# Replacements in a nanobody modelled against Cas2

The target was the bacterial CRISPR-associated endoribonuclease Cas2.

Target sequence: MGSQFIVVVYDISNDKRRTKLHNALLDHGTPVQYSVFECLLDEDGLARMKRAVGKIIRPRVDRVRYYYLCQSCLKKVEITSGVEVLSEEQVIVV

Starting nanobody, numbered sequentially rather than by an antibody scheme: DVQLVESGGGLVQPGGSLRLSCAASESLFNIGPIAWYRQGPGEQRELVAVITMRGRATYADSVKGRFTISRDNAKNMVYLLMSNLRPEDTAVYYCNRNPFDPWGQGTQVTVSS

Computed backbone of the complex, before any changes:
């Protein structure tokens, strides 16, 4: 599918705009933490997401970061669960 | 935490059809896109189809035209309708919203004459 894994992290100064951005990002990725989405998107999906973000944010005061993770980097992601750290047998979607 | 449970797998002849179900433990409106993956014997898990909250579907090239992903928000269900099945579609099928979330047990699909 030619998809990329993208982590979107944002800091939005306005509560209404932050909620609007959160709701828009739900069509593009998974809300994994406050102000953090993990997205698996092809080239067209990425363009659509960035367009949606651009319509909402105000660049002078809002910050959005896009982290593009390669397959080897994805294998290194560590995620804690309630009482224990997960051992890394992660299946990486190609 | 969102739980997704797969069902609907089975043994089917080549050319046959099967509908897989993915039952969500909470409203689909709050969890983002949902995807079907599959893992064949000795293979890595691969993405098969994705459906967004607004219903946009995308497919792996290997299944395009044969599989259809859909969602029923009232029932909190996502479906994968598989048609014209081939032996290479044999796999355990999983649904998940994010590859780093816990995986369910999956549902076995076996295409064999």

All structures and outcomes here were computed predictions, and none rested on a measured affinity.

## Design 1: P33L

Leucine in place of Pro33, in the nanobody's CDR1, was predicted to be strongly deleterious. The proline had rested against target Asp27, His28 and Gly29, where a helix gives way to a loop, and the variant could not be placed reliably on Cas2. The compact ring probably suited a close approach that left little room for a projecting side chain.

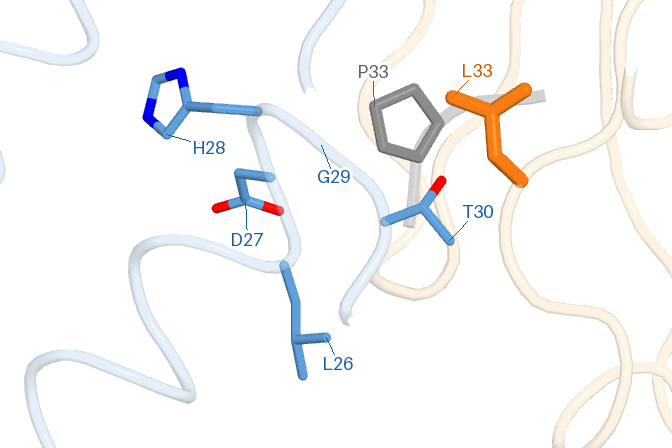
P33L is shown near target Asp27, His28 and Gly29, with the old side chain gray, the new one orange and the target's residues blue. In every panel, a dashed line is a polar contact in that particular model; only those that persist from model to model count as bonds in the text.

## Design 2: T52I and R56K

With both T52I and R56K in CDR2, the nanobody was predicted to bind far worse. Its Thr52 had hydrogen-bonded to target Asp27, while its Arg56 lay against the similarly charged target Arg48. Isoleucine removed the hydroxyl, and lysine kept the positive charge in a different shape. No dependable binding mode emerged, and the blame could not be assigned to either replacement.

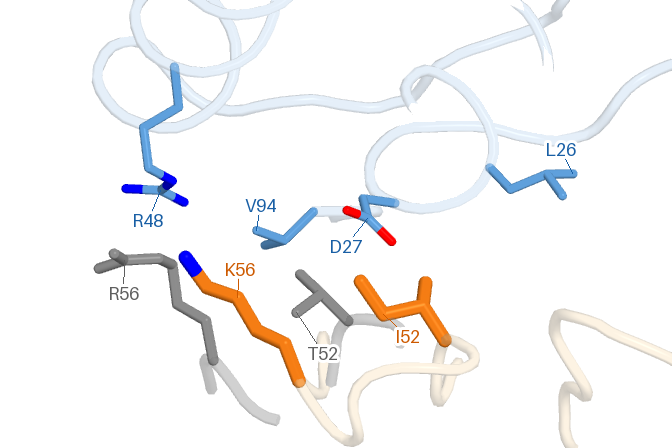
T52I and R56K are shown with target Leu26, Asp27, Arg48 and Val94.

## Design 3: M53L

The CDR2 replacement M53L was predicted to be very harmful. Met53 had leaned on target Leu26 and made a backbone hydrogen bond to Asp27 of the same helix; with leucine, the nanobody's placement became uncertain. Hydrophobicity alone seemed insufficient, perhaps because a branched side chain could not follow methionine's flexible path.

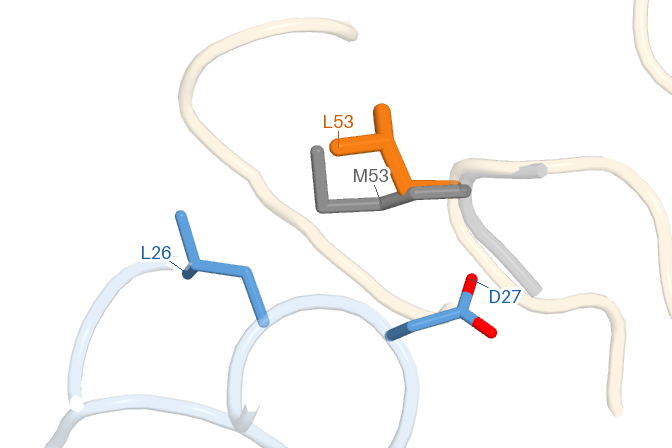
M53L is shown beside target Leu26 and Asp27.

## Design 4: M53H

Histidine at the same position was also predicted to be strongly deleterious. No reliable complex was available to show what became of the contact with target Leu26, but a rigid, polar ring was plausibly a poor substitute for a pliable chain.

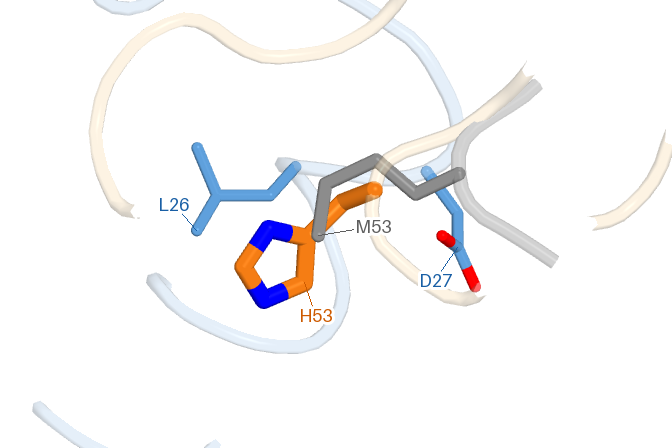
M53H is shown beside target Leu26 and Asp27.

## Design 5: Y59K

Y59K, in CDR2, was predicted to be neutral. Tyrosine and lysine each only grazed target Met1, although the neighbouring nanobody Thr58 now settled against that residue. This peripheral position apparently accepted a charge without profiting from it, and the starting sequence remained the running best.

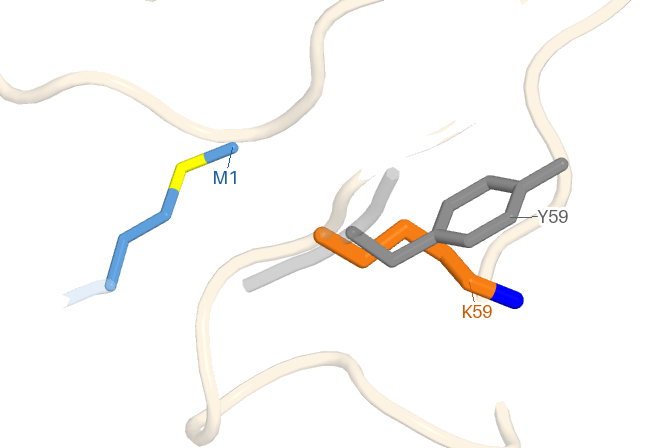
Y59K is shown with target Met1.

## Design 6: T58M

Methionine in place of CDR2 Thr58 was predicted to be harmless, but no improvement. Where threonine had hardly reached target Met1, the longer chain lay against both Met1 and target Asp42. Extra contact at this edge seemed to be worth little, and the replacement was not kept.

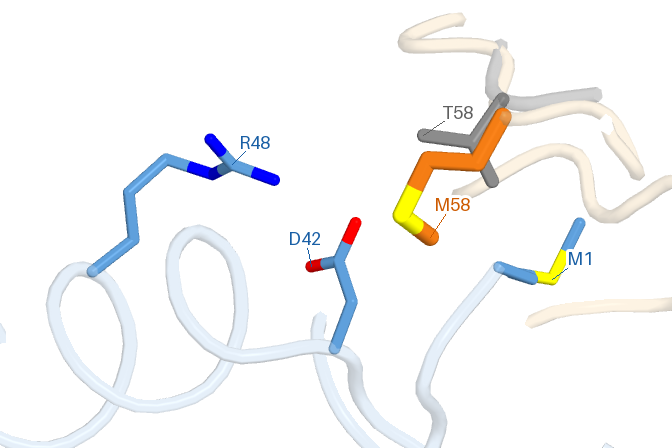
T58M is shown with target Met1, Asp42 and Arg48.

## Design 7: R56D

The design carrying R56D in CDR2 was predicted to bind much worse. Arg56 had sat close to target Arg48, so reversing its charge might have created an attraction, yet the variant had no convincing docked arrangement. Aspartate may have been too short to preserve the packing, or may have been repelled by nearby target Asp27.

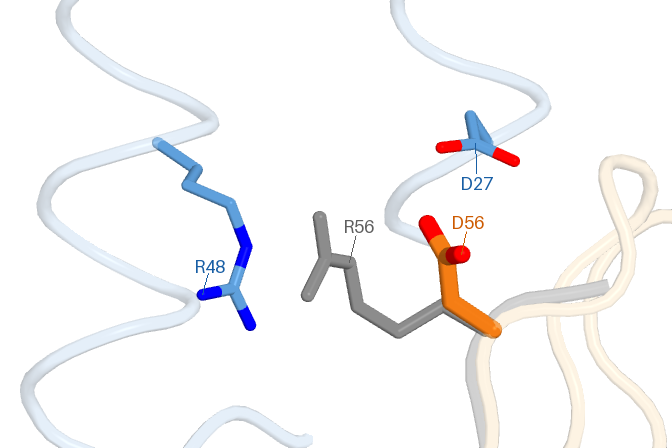
R56D is laid onto the earlier design's pose, with target Asp27 and Arg48.

## Design 8: T58I

Isoleucine at nanobody position 58 was predicted to be severely harmful. Threonine had merely brushed target Met1, yet its replacement left the binding mode unresolved. Since the large, hydrophobic methionine had been tolerated here, the contacts did not explain the result.

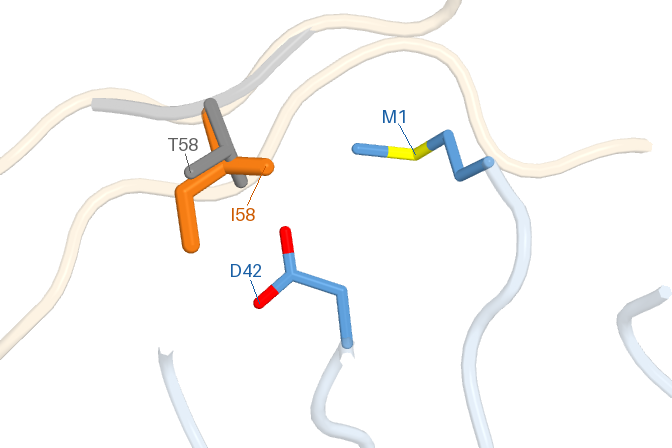
T58I is laid onto the earlier design's pose, with target Met1 and Asp42.

## Design 9: M53D

With aspartate replacing Met53, the nanobody was predicted to bind far worse. It could not be positioned with any certainty. A short carboxylate probably gave up the nonpolar contact with target Leu26 while bringing negative charge up to target Asp27.

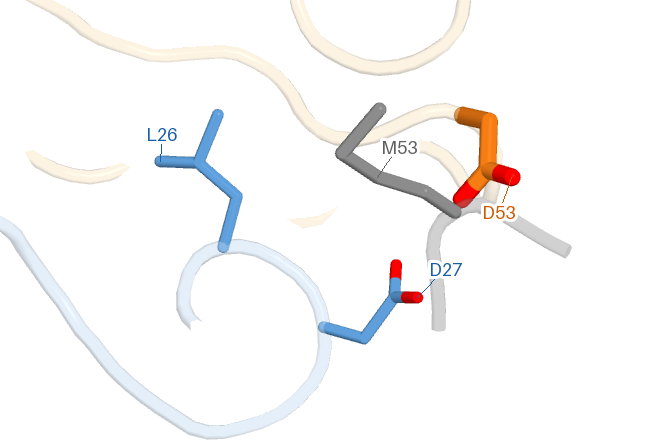
M53D is shown beside target Leu26 and Asp27.

## Design 10: F100L

F100L, in CDR3, was predicted to be beneficial, and this design became the running best. Phe100 had occupied a hydrophobic patch formed by target Phe5, Leu74, Val77 and Ile79. Leucine no longer reached Ile79 but retained the rest. The smaller aliphatic group may have seated more comfortably, suggesting that fit mattered more here than reach.

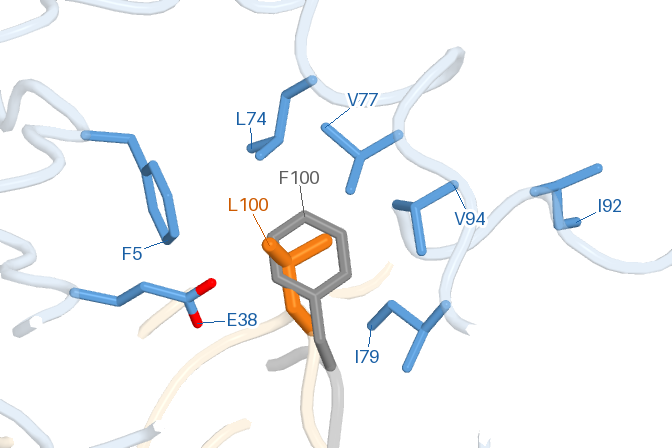
F100L is shown among target residues including Phe5, Leu74, Val77 and Ile79.

## Design 11: D101E

Added to F100L, the adjacent CDR3 replacement D101E was predicted to be helpful and was carried forward. Asp101 had made no consistent contact with Cas2, whereas the longer glutamate approached Glu38 on a target strand. Like charges would ordinarily repel, so this contact did not account for the gain.

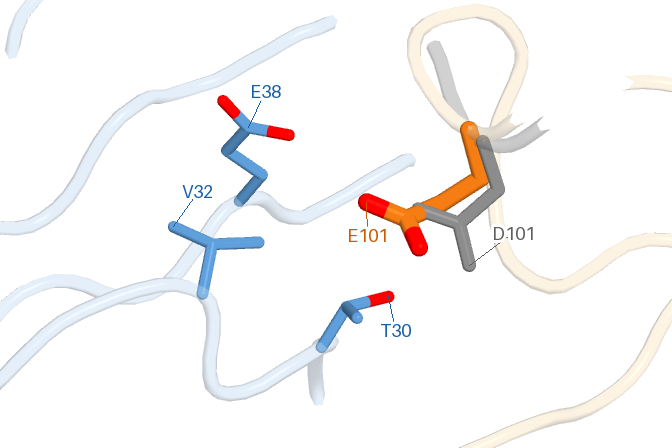
D101E is shown with target Thr30, Val32 and Glu38.

## Design 12: M53R

Arginine at CDR2 position 53 was predicted to be neutral, leaving the running best unchanged. It preserved methionine's contact with target Leu26, hydrogen-bonded to the side chain and backbone of target Asn23, and formed a salt bridge with target Asp27. Meanwhile, nanobody Thr52 and Arg54 lost their hydrogen bonds to Asp27, which may have cancelled those gains.

A long, flexible stem could explain why arginine was tolerated where leucine, histidine and aspartate were not, although those were tried before CDR3 changed.

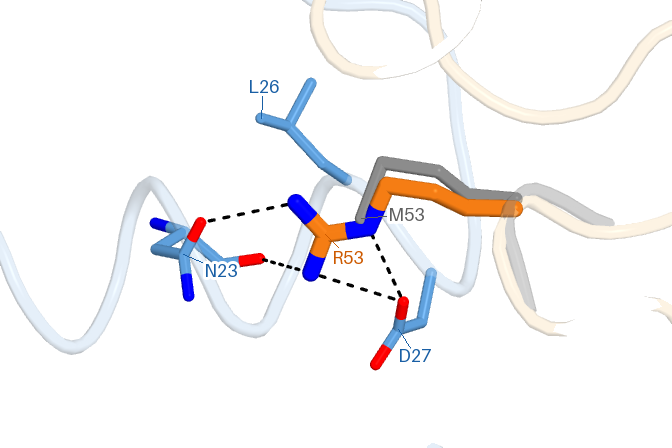
M53R is shown with target Asn23, Leu26 and Asp27.

## Design 13: Y59F

The CDR2 replacement Y59F was predicted to be deleterious. Either ring made only glancing contact with target Met1, so the interface offered no clear reason. As lysine had been tolerated earlier, this position may have preferred a side chain with a polar tip.

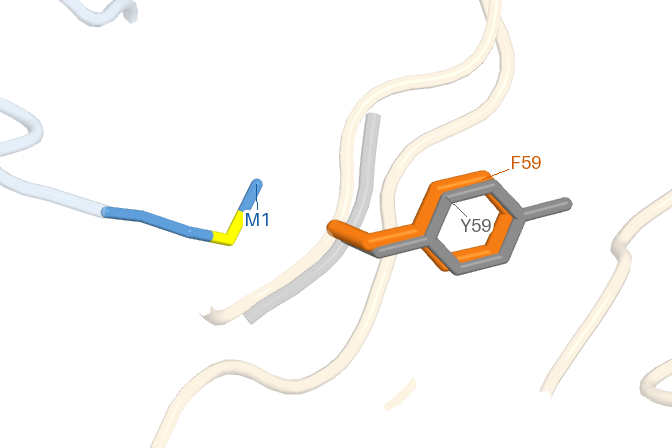
Y59F is shown with target Met1.

## Design 14: M53R and R54S

Combining M53R and R54S in CDR2 gave a design that was predicted to bind better, and it became the running best. Arg53 kept methionine's contact with target Leu26 and its backbone hydrogen bond to target Asp27, while also lying against Asp27 and hydrogen-bonding to target Asn23. Ser54 retained Arg54's backbone bond to Asp27 and exchanged packing for a side-chain hydrogen bond. The bond from nanobody Thr52 survived too.

Because M53R alone had been neutral, the gain pointed to R54S, at least alongside Arg53. A small hydroxyl may have fitted around Asp27 more easily than a second arginine. Serine was never tried alone.

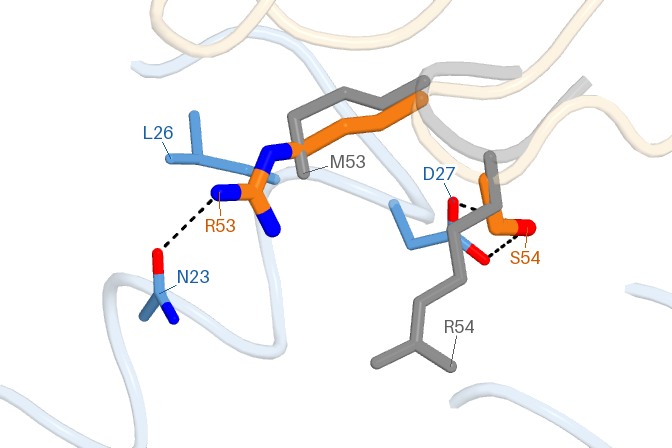
M53R and R54S are shown with target Asn23, Leu26 and Asp27.

## Design 15: T58S

Serine in place of CDR2 Thr58 was predicted to be neutral and was not retained. Without the methyl group, the faint contact with target Met1 was no longer sustained, which suggested that it had contributed little.

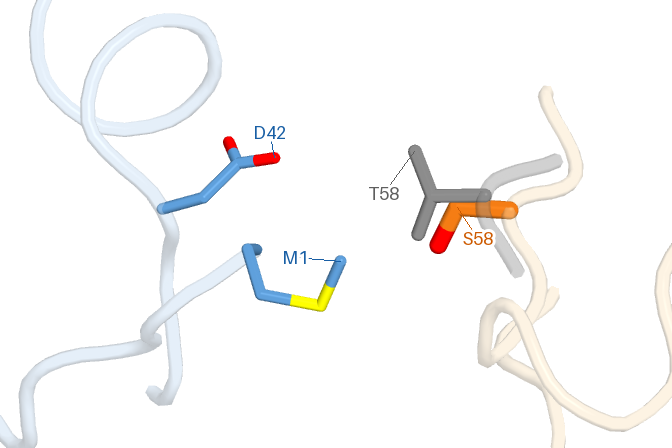
T58S is shown with target Met1 and Asp42.

## Design 16: I31L and P99L

Together, I31L in CDR1 and P99L in CDR3 were predicted to be harmful. Leu31 still skimmed target Thr30 and Pro31 but lost isoleucine's light touch on target Leu26. Leu99 kept proline's contact with target Phe5 and extended to target Leu40 and Ile92. Elsewhere, nanobody Arg56 gained a salt bridge to target Asp27, and nanobody Glu101 was no longer close to target Glu38.

These mostly attractive changes did not explain the loss. Removing proline may have loosened CDR3, but neither replacement was tested separately, and neither was kept.

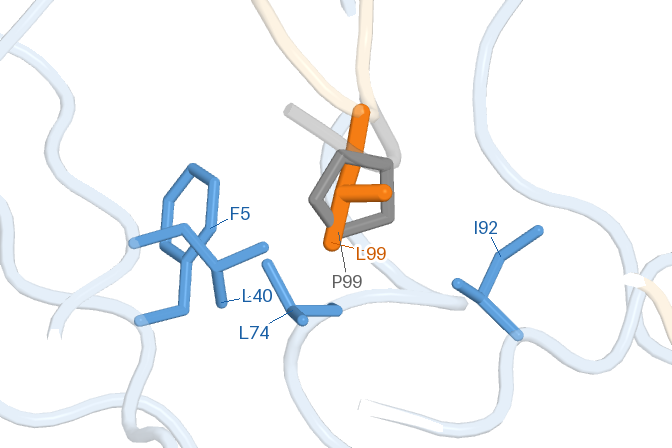
P99L is shown with target Phe5, Leu40, Leu74 and Ile92.

## The design with M53R, R54S, F100L and D101E

Design 14 was the best overall. Its interface was modelled with confidence, and it was predicted to bind far better than the starting nanobody.

Final sequence: DVQLVESGGGLVQPGGSLRLSCAASESLFNIGPIAWYRQGPGEQRELVAVITRSGRATYADSVKGRFTISRDNAKNMVYLLMSNLRPEDTAVYYCNRNPLEPWGQGTQVTVSS

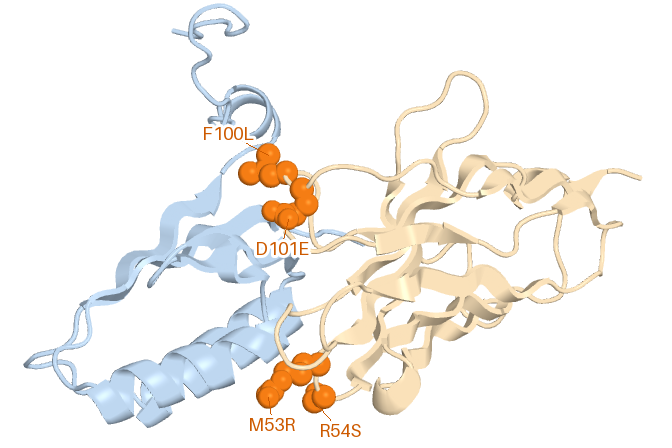
The whole final complex is shown with the target pale blue, the nanobody pale orange and the side chains that differ from the start as orange spheres.

The predictions favored a binder that held the target helix around Asp27 with CDR1 and CDR2. That meant a compact Pro33, small hydroxyl side chains at 52 and 54, and a long, flexible residue at 53 to cover target Leu26, preferably arginine when paired with Ser54. In CDR3, they favored leucine over phenylalanine at 100 against target Phe5, Leu74 and Val77, and glutamate over aspartate at 101 for reasons that remained unclear. Nanobody Pro99 also lay on target Phe5, while Arg97 and Asn98, never varied, together engaged target Thr30 and Glu38.

In the binder, the predictions disfavored leucine at 33; leucine, histidine or aspartate at 53; aspartate at 56; isoleucine at 58; and phenylalanine at 59. The pairs T52I with R56K and I31L with P99L also fared poorly. Extra contact near target Met1 earned nothing, so the modelled preference was for a close fit on the hydrophobic patch and intact hydrogen bonding around target Asp27.